The target is a host cell surface-exposed lipoprotein from the Terrabacteria group.

Target sequence (possibly a single domain): MRSIVKRDAQYAVDHCGADWYEQAYKCAKGYMEDNSLSRSELIDQLIYEGYSPEQAIYGVDRVFR

Starting antibody Fv, numbered sequentially along each chain: VH: QVQLVQSGAEVKKPGSSVKVSCKASGGSISDTSISWVRQAPGQGLEWMGWITPLVGHTNYAQKFQGRVIITADESSNTAYMELNSLKSEDTAVYYCAKGLTEDIGGGYKLYIPALGIWGQGTMVTVSS VL: DIVLTQTPLSLPVSLGDQASISCRSSQSVSDLKGENEVHWYLQKPGQSPKLLIYKTSTRYSGVPDRFSGSGSGTDFTLKISRVEAEDLGVYFCSQYSVRSGITFGAGTKLELK

The predicted pose of the binder on its target:
């Protein structure tokens, strides 16, 4: 299932109570299903997607641990 | 507005290391990413890597992996680039550059991999 | 790696001319959400590069509206509607992709005839 892409999701995402740390994990997991990215590349990709650096690291570390 | 001021020119021997500093004023080094880009004389631009100073996350271009170390010190508002095992091919002007962000609502930011503010450049000459 | 090919490499102009510079990527990055957005810089002699356009068509702060960017897929263009003396220099395009990082085109020198 696709994660919510934060840069495509406007203002309204906060109003649905999304857990952006959990969404970062789902996004990272989805990327690894179709791609072979290093930890550093995956963190960069999530930051580019609009996750905060803290959320990106959290999500990716769940994938790699 | 935000300015990036780099350390002065350096002359180095092959096999040595160089560490270039990049101090921000008028804004925080931690607001976005900091990249390092070099330009050999008469040549184009070559990205070396970046740091996300807020969390200390780095990623390096493959060509420089293992030789470059990019760091940031929030307390001095300064980023650094260290290049080890210097060769004559490393003779270049080295720039630091600050990336962009856009507000995407709700207090959230999107990091944009475009380099909005550049330092003045630091000439590093590697010769025996 | 994603290669950006700029054409022309040299563009002689007269002041007041319209100028057009092309940047073509070697491949479309399939949808990693960092798709082929291109950024444009000007480097005047003896100076650092300066950002002009980011995300293909958005002018950076302080950039005159005679600069415009467009494009999609693999083909991108920077246009200058009326070249002024301060516009002379070398123009670089850039892209970001997760696997290549930031890469730059080789540059287009805008110079007087």
């Amino acid at each position: 299932m696709r994660s919510i892409v934060k840069r495509d999701a406007q203002y309204a995402v906060d109003h649905c109570g999304a857990d952006w740390y959990e969404q970062a994990y789902k996004c990272a997991k989805g990327y690894m299903e179709d791609n072979s990215l290093s930890r550093s590349e995956l963190i960069d990709q999530l930051i580019y997607e609009g996750y905060s650096p803290e959320q990106a690291i959290y999500g990716v570390d769940r994938v790699f641990r | 507005q935000v300015q990036l001021v780099q350390s002065g020119a350096e002359v180095k021997k092959p096999g040595s290391s160089v560490k270039v500093s990049c101090k921000a004023s008028g804004g925080s080094i931690s607001d976005t990413s900091i990249s390092w880009v070099r330009q050999a004389p008469g040549q184009g631009l070559e990205w070396m890597g970046w740091i996300t100073p807020l969390v200390g996350h780095t990623n390096y271009a493959q060509k420089f992996q293992g030789r470059v170390i990019i760091t940031a010190d929030e307390s001095s508002n300064t980023a650094y680039m260290e290049l080890n095992s210097l060769k004559s091919e490393d003779t270049a002007v080295y720039y630091c550059a600050k990336g962009l962000t856009e507000d995407i609502g709700g207090g959230y930011k999107l990091y944009i991999p475009a380099l909005g503010i550049w330092g003045q450049g630091t000439m590093v000459t590697v010769s025996s | 790696d994603i290669v950006l090919t700029q054409t022309p490499l040299s563009l002689p102009v007269s002041l007041g001319d319209q100028a057009s510079i092309s940047c073509r990527s070697s491949q479309s990055v399939s949808d990693l959400k960092g798709e082929n957005e291109v950024h444009w810089y000007l480097q005047k002699p003896g100076q650092s590069p300066k950002l002009l356009i980011y995300k293909t068509s958005t002018r950076y702060s302080g950039v005159p509206d005679r600069f415009s960017g467009s494009g999609s897929g693999t083909d991108f263009t920077l246009k200058i509607s009326r070249v002024e003396a301060e516009d002379l220099g070398v123009y670089f395009c850039s892209q970001y992709s997760v696997r290549s990082g930031i890469t730059f085109g080789a540059g287009t020198k805008l110079e007087l005839k």

All structures and binding effects here are model predictions, so experiments could tell a different story.

Swap in heavy-chain His57Asn and Ile104Tyr, and the Fv ends up a far weaker predicted binder. In the parent sequence, His57 in CDR-H2 rests against target Ser40, Ile43 and Asp44 and hydrogen bonds to that aspartate, while Ile104 in CDR-H3 only grazes target Lys6, Arg7 and Gln10. The variant cannot be placed reliably on the target, so its contacts are unknown. Asparagine may cover too little surface, or tyrosine may be too bulky, but the two effects cannot be separated. Neither mutation is kept.

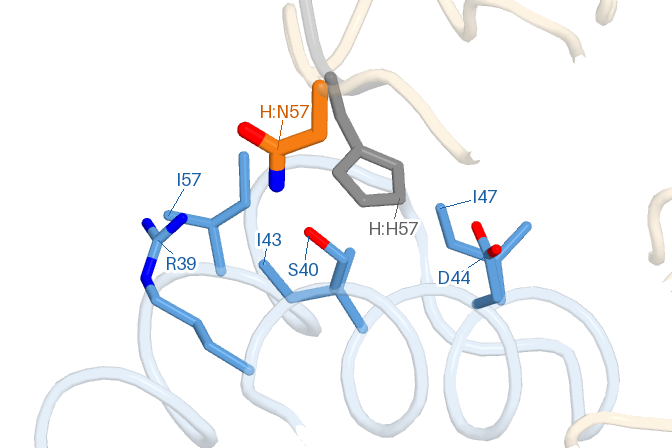
Heavy-chain His57Asn is overlaid on the parent's pose near target Ser40, Ile43 and Asp44, with the old side chain gray, the new one orange and target residues blue. The close-ups each come from a single predicted structure, whose polar contacts are dashed; only those that persist from model to model count as bonds in the text.

Heavy-chain Leu54Asp makes predicted binding weaker. This CDR-H2 leucine sits at the rim of the interface, brushing target Pro53 and Glu54. Aspartate keeps only a faint contact with the proline, and heavy-chain His57 stops packing against target Asp44. A likely cause is repulsion between the new carboxylate and target Glu54. The parent sequence stays as it is.

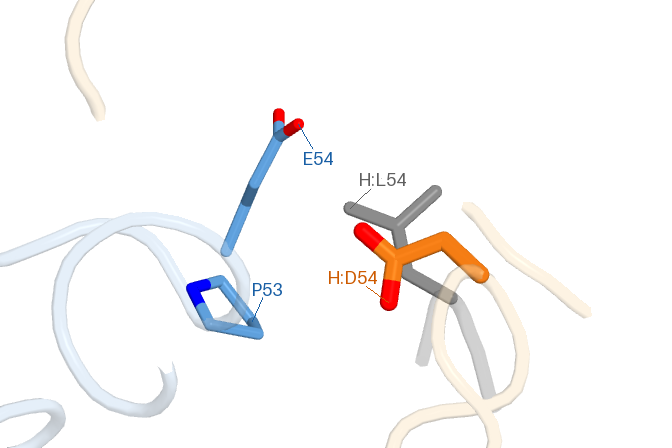
Heavy-chain Leu54Asp is shown beside target Pro53 and Glu54.

Following heavy-chain Leu54Ser, the modelled complex is more stable. Serine skims target Pro53 and Glu54 just as leucine does, so the contacts don't explain the gain. One reading that also fits the aspartate result is that this rim position suits a small polar group, provided it carries no negative charge. Ser54 joins the parent sequence.

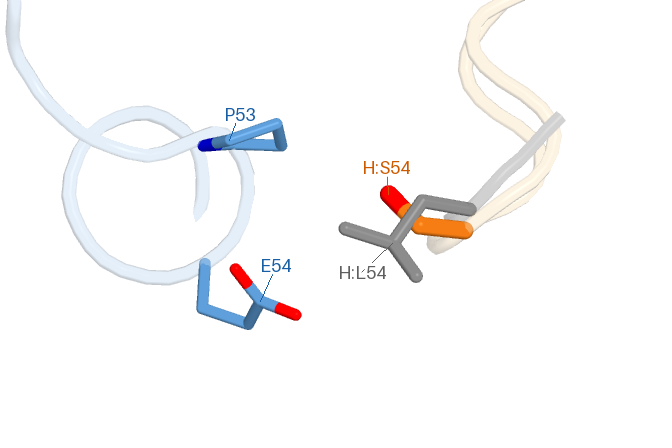
Heavy-chain Leu54Ser is shown beside target Pro53 and Glu54.

With heavy-chain Tyr111Leu and light-chain Arg99Lys, predicted affinity falls far below that of the parent sequence. Tyr111 in CDR-H3 lies across target Ile47 and Pro53, whereas leucine reaches only Ile47. In CDR-L3, lysine preserves the arginine's hydrogen bond to the backbone of target Ser36 and adds packing and a salt bridge with target Glu41.

Aromatic rings stack well on proline, and exposed salt bridges often contribute little because both charges must shed water, so the trade may simply be a poor one. Still, neither mutation is tested alone, and both are dropped.

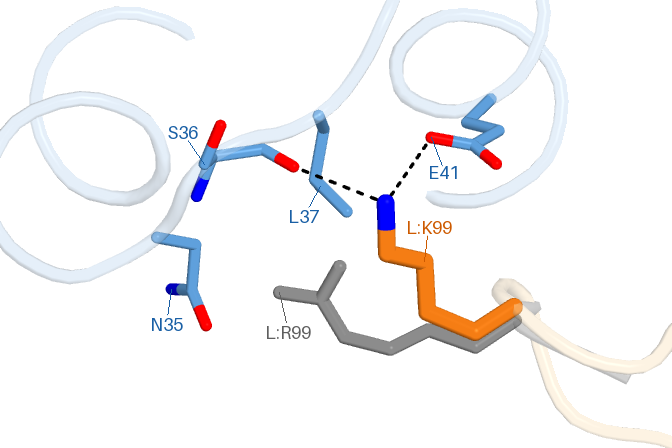
Light-chain Arg99Lys is shown with target Asn35, Ser36, Leu37 and Glu41.

Per the model, light-chain Arg99Tyr lowers affinity for the target. The hydrogen bond to the backbone of target Ser36 gives way to ring packing against target Leu37. The Fv also shifts, and light-chain Leu32 loses its contact with target Tyr31. In this background, the new hydrophobic contact apparently fails to cover those losses, and arginine stays.

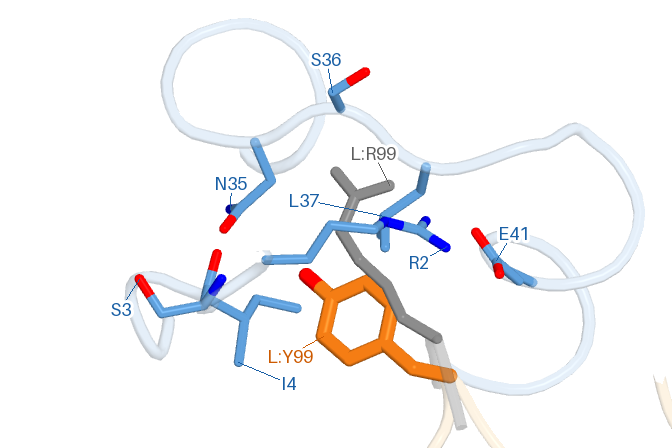
Light-chain Arg99Tyr is shown among target residues including Ser36, Leu37 and Glu41.

The variant carrying heavy-chain Tyr111Gln and light-chain Glu37Arg is expected to bind less tightly than the parent sequence. Like leucine before it, glutamine holds on to target Ile47 but misses Pro53. Position 37 in CDR-L1 has only glancing contact with target Tyr48, whichever charge it carries, and light-chain Tyr96 loses its packing against that same residue. The result again suggests that the ring at heavy-chain 111 matters, though a second mutation again clouds the comparison. The pair is discarded.

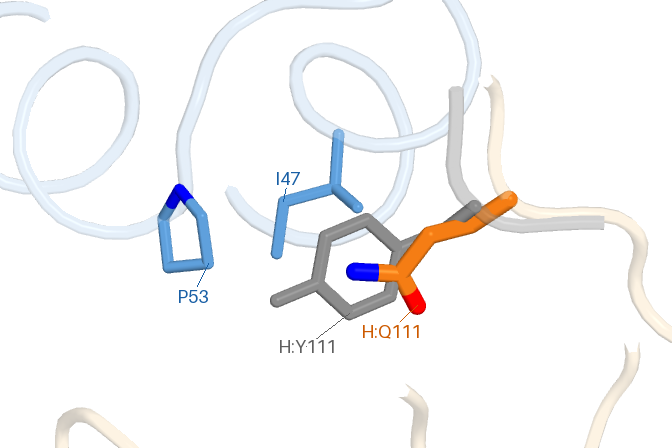
Heavy-chain Tyr111Gln is shown with target Ile47 and Pro53.

Put in light-chain Glu37Trp and Tyr96Lys, and the Fv comes out a weaker binder in the model. Tryptophan lies against target Tyr48, which glutamate hardly reaches, and lysine in CDR-L3 retains the old tyrosine's contact with that residue. However, the Fv moves on the target. Light-chain Val98 picks up target Gln45, while heavy-chain His57 loses its packing with target Ile43 and Asp44 along with its hydrogen bond to Asp44. The light chain's new contacts seem to come at the heavy chain's expense, and neither mutation is carried forward.

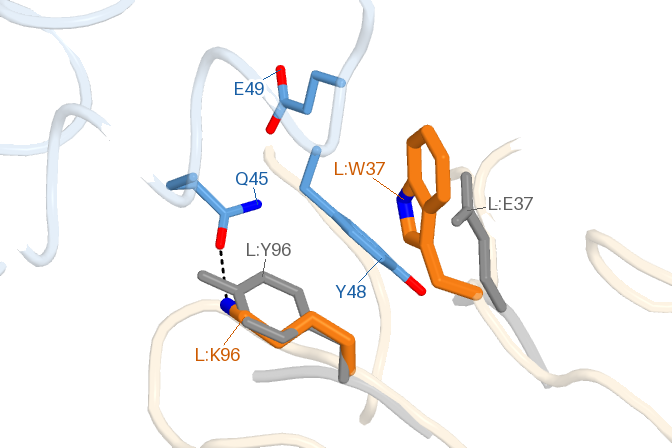
Light-chain Tyr96Lys and Glu37Trp are shown near target Gln45, Tyr48 and Glu49, with the parent overlaid on the variant's pose.

Light-chain Tyr96Lys on its own makes computed binding weaker. Where tyrosine sits against target Tyr48, lysine now merely brushes target Gln45. The binding position shifts, separating light-chain Leu32 from target Gln45 and light-chain Val98 from target Glu41. The lysine is therefore enough to do harm without Glu37Trp, plausibly because a flexible, charged chain cannot supply the flat surface of a ring. The parent sequence is unchanged.

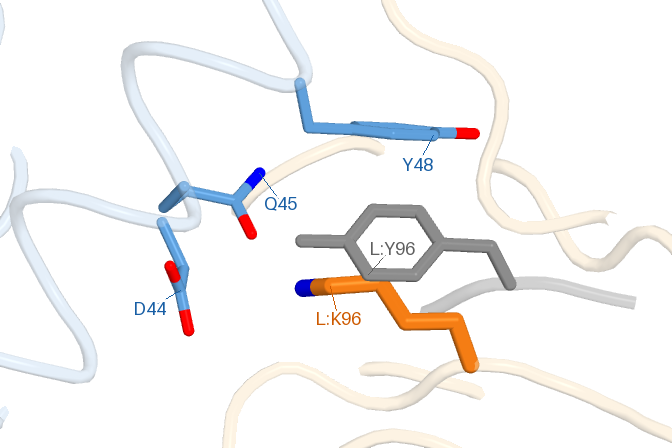
Light-chain Tyr96Lys is shown with target Asp44, Gln45 and Tyr48.

Following light-chain Tyr96Trp, the complex is predicted to be more stable. Tryptophan keeps the contact with target Tyr48 and extends to Asp44 and Gln45, about a turn away on the same helix. The broader indole ring probably covers this helical face more fully, enough to outweigh the loss of packing between heavy-chain His57 and target Asp44. Trp96 is carried forward alongside heavy-chain Ser54.

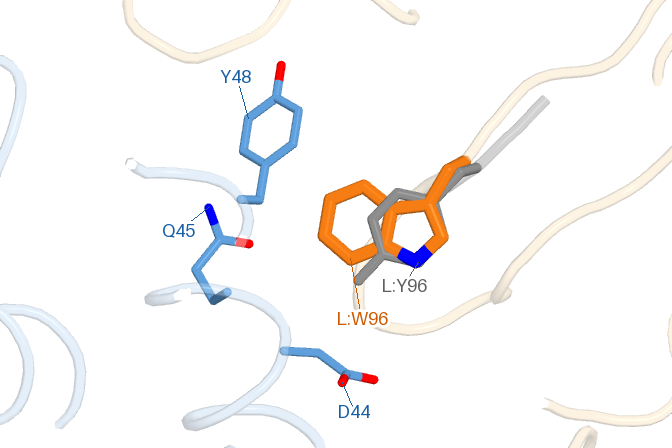
Light-chain Tyr96Trp is shown with target Asp44, Gln45 and Tyr48.

After heavy-chain Tyr108Trp, computed affinity stays about level with the parent sequence. This CDR-H3 tyrosine contacts target Lys6 and Trp20 and hydrogen bonds to the latter. Tryptophan retains only the packing with Trp20. Either the larger ring compensates or the lost interactions are worth little. With no clear gain, tyrosine remains.

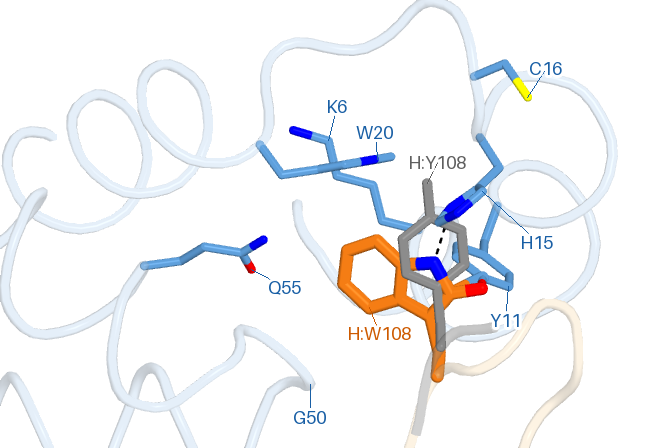
Heavy-chain Tyr108Trp is shown among target residues including Lys6 and Trp20.

According to the model, light-chain Arg99Gln sharply lowers affinity. In the current parent sequence, the arginine lies against target Leu37. With glutamine there is no trustworthy placement of the Fv, so no new contacts can explain the drop. Shorter reach and loss of positive charge near an acidic helix are both possible contributors. The mutation is set aside.

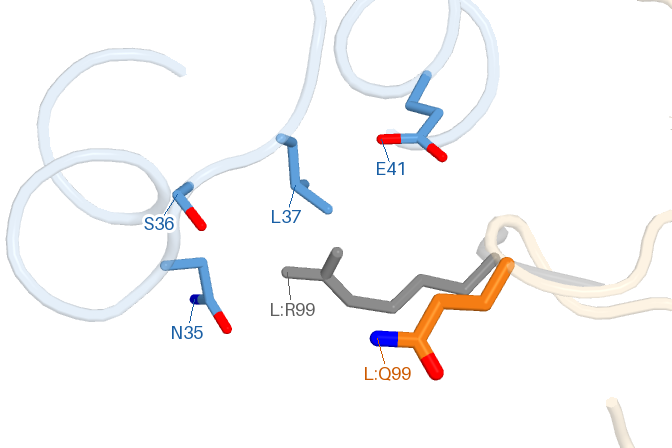
Light-chain Arg99Gln is overlaid on the parent's pose near target Asn35, Ser36, Leu37 and Glu41.

The light-chain Trp96Phe variant is expected to bind less tightly than the parent sequence. Phenylalanine still meets target Tyr48 but gives up Asp44 and Gln45. Since both phenylalanine and tyrosine trail tryptophan, the advantage seems to come from the size of the ring system, beyond aromatic character alone. Trp96 is retained.

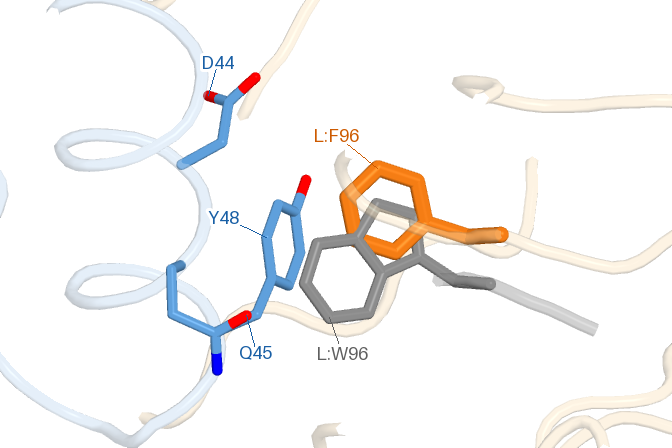
Light-chain Trp96Phe is shown with target Asp44, Gln45 and Tyr48.

Swap in light-chain Arg99Glu, and the Fv becomes a much weaker predicted binder. Arginine's contact with target Leu37 disappears, glutamate finds no consistent partner, and the Fv sits differently on the target. Repulsion from nearby target Glu41 is plausible, although neutral glutamine also fares very poorly, so lost reach or packing surface may matter too. Arginine is kept.

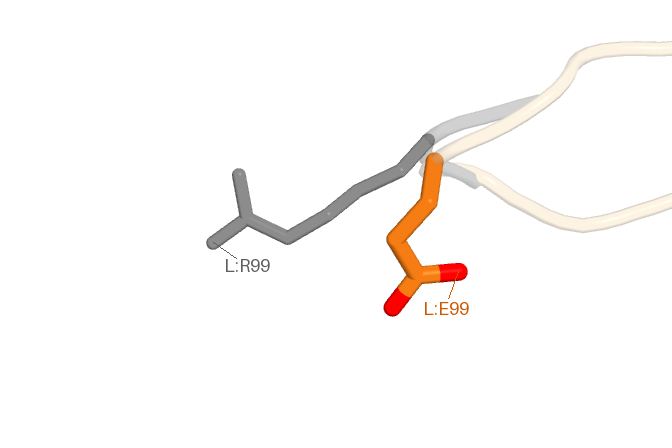
Light-chain Arg99Glu is shown with the parent overlaid on the variant's pose and no target residue near enough to draw.

Together, heavy-chain Thr52Tyr and light-chain Asp31Gly make predicted binding stronger. Thr52 in CDR-H2 contacts only target Pro53, while tyrosine spans Ile47 and Pro53, joining heavy-chain Tyr111 on that hydrophobic patch. In CDR-L1, glycine gives up the aspartate's hydrogen bond and packing with target Tyr48, leaving faint contact with Gln45 and Tyr48. Light-chain Arg99 also comes away from target Leu37.

Fuller burial of the patch is an appealing explanation, but removing a negative charge or freeing the light-chain loop could also help, so neither mutation can take the credit alone. Both enter the parent sequence.

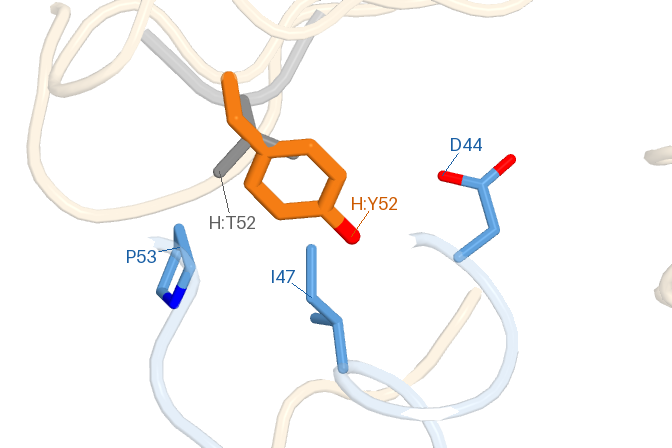
Heavy-chain Thr52Tyr is shown with target Asp44, Ile47 and Pro53.

Following light-chain Arg99Tyr in this updated background, the modelled complex is about equally stable. Tyrosine again trades the hydrogen bond to the backbone of target Ser36 for packing against Leu37. This time, neighbouring light-chain Val98 also gains contacts with target Leu37 and Gln45, which may explain why a previously harmful mutation is now tolerated. It offers no clear advantage, so arginine stays.

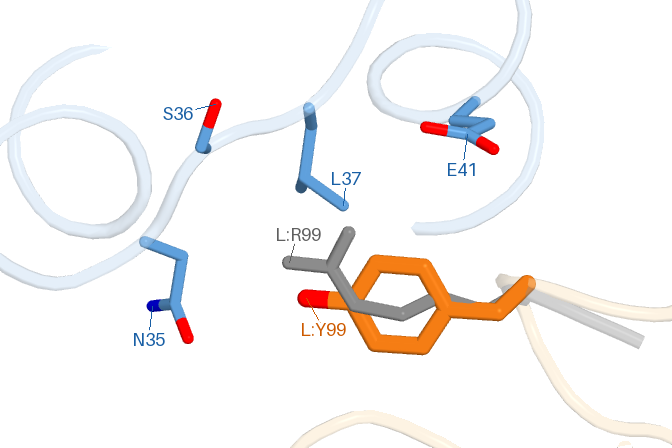
Light-chain Arg99Tyr is shown in the updated background with target Asn35, Ser36, Leu37 and Glu41.

The best design overall combines heavy-chain Thr52Tyr and Leu54Ser with light-chain Asp31Gly and Tyr96Trp. It is predicted to bind far better than the starting Fv, with moderate confidence in the modelled interface.

Its sequence is: VH: QVQLVQSGAEVKKPGSSVKVSCKASGGSISDTSISWVRQAPGQGLEWMGWIYPSVGHTNYAQKFQGRVIITADESSNTAYMELNSLKSEDTAVYYCAKGLTEDIGGGYKLYIPALGIWGQGTMVTVSS VL: DIVLTQTPLSLPVSLGDQASISCRSSQSVSGLKGENEVHWYLQKPGQSPKLLIYKTSTRYSGVPDRFSGSGSGTDFTLKISRVEAEDLGVYFCSQWSVRSGITFGAGTKLELK

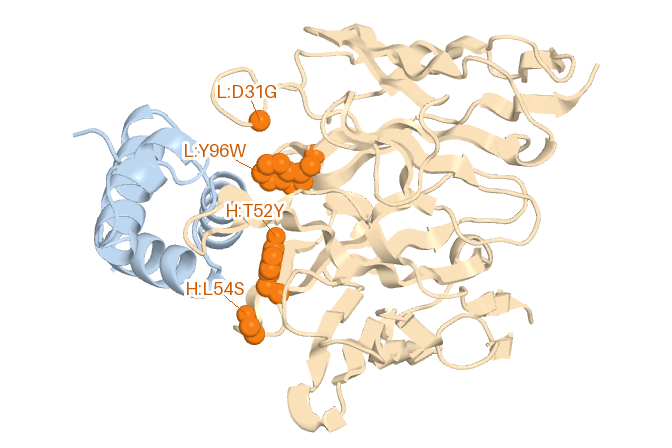
The whole complex is shown with the target pale blue, the Fv pale orange and the side chains that differ from the start as orange spheres.

For this target, the predictions favor broad aromatic coverage of its Asp44 to Tyr48 helical face and neighbouring Pro53. The clearest case is tryptophan at light-chain 96. Tyrosines at heavy-chain 52 and 111 cover target Ile47 and Pro53, although the evidence for them comes from paired mutations.

Around that core, the best model has heavy-chain Trp50, His57 and Asn59 hydrogen bonding to target Asp44, and light-chain Glu35 and Glu37 forming salt bridges with target Arg7. Heavy-chain 108 accepts tyrosine or tryptophan against target Trp20, and heavy-chain 54 does best with small, neutral serine. Arginine is the dependable choice at light-chain 99, with tyrosine matching it only in the later background.

The predictions argue against acidic residues at heavy-chain 54 or light-chain 99, glutamine at light-chain 99, and lysine or a smaller ring at light-chain 96. They also suggest caution with any new contact that shifts the Fv away from interactions it already makes.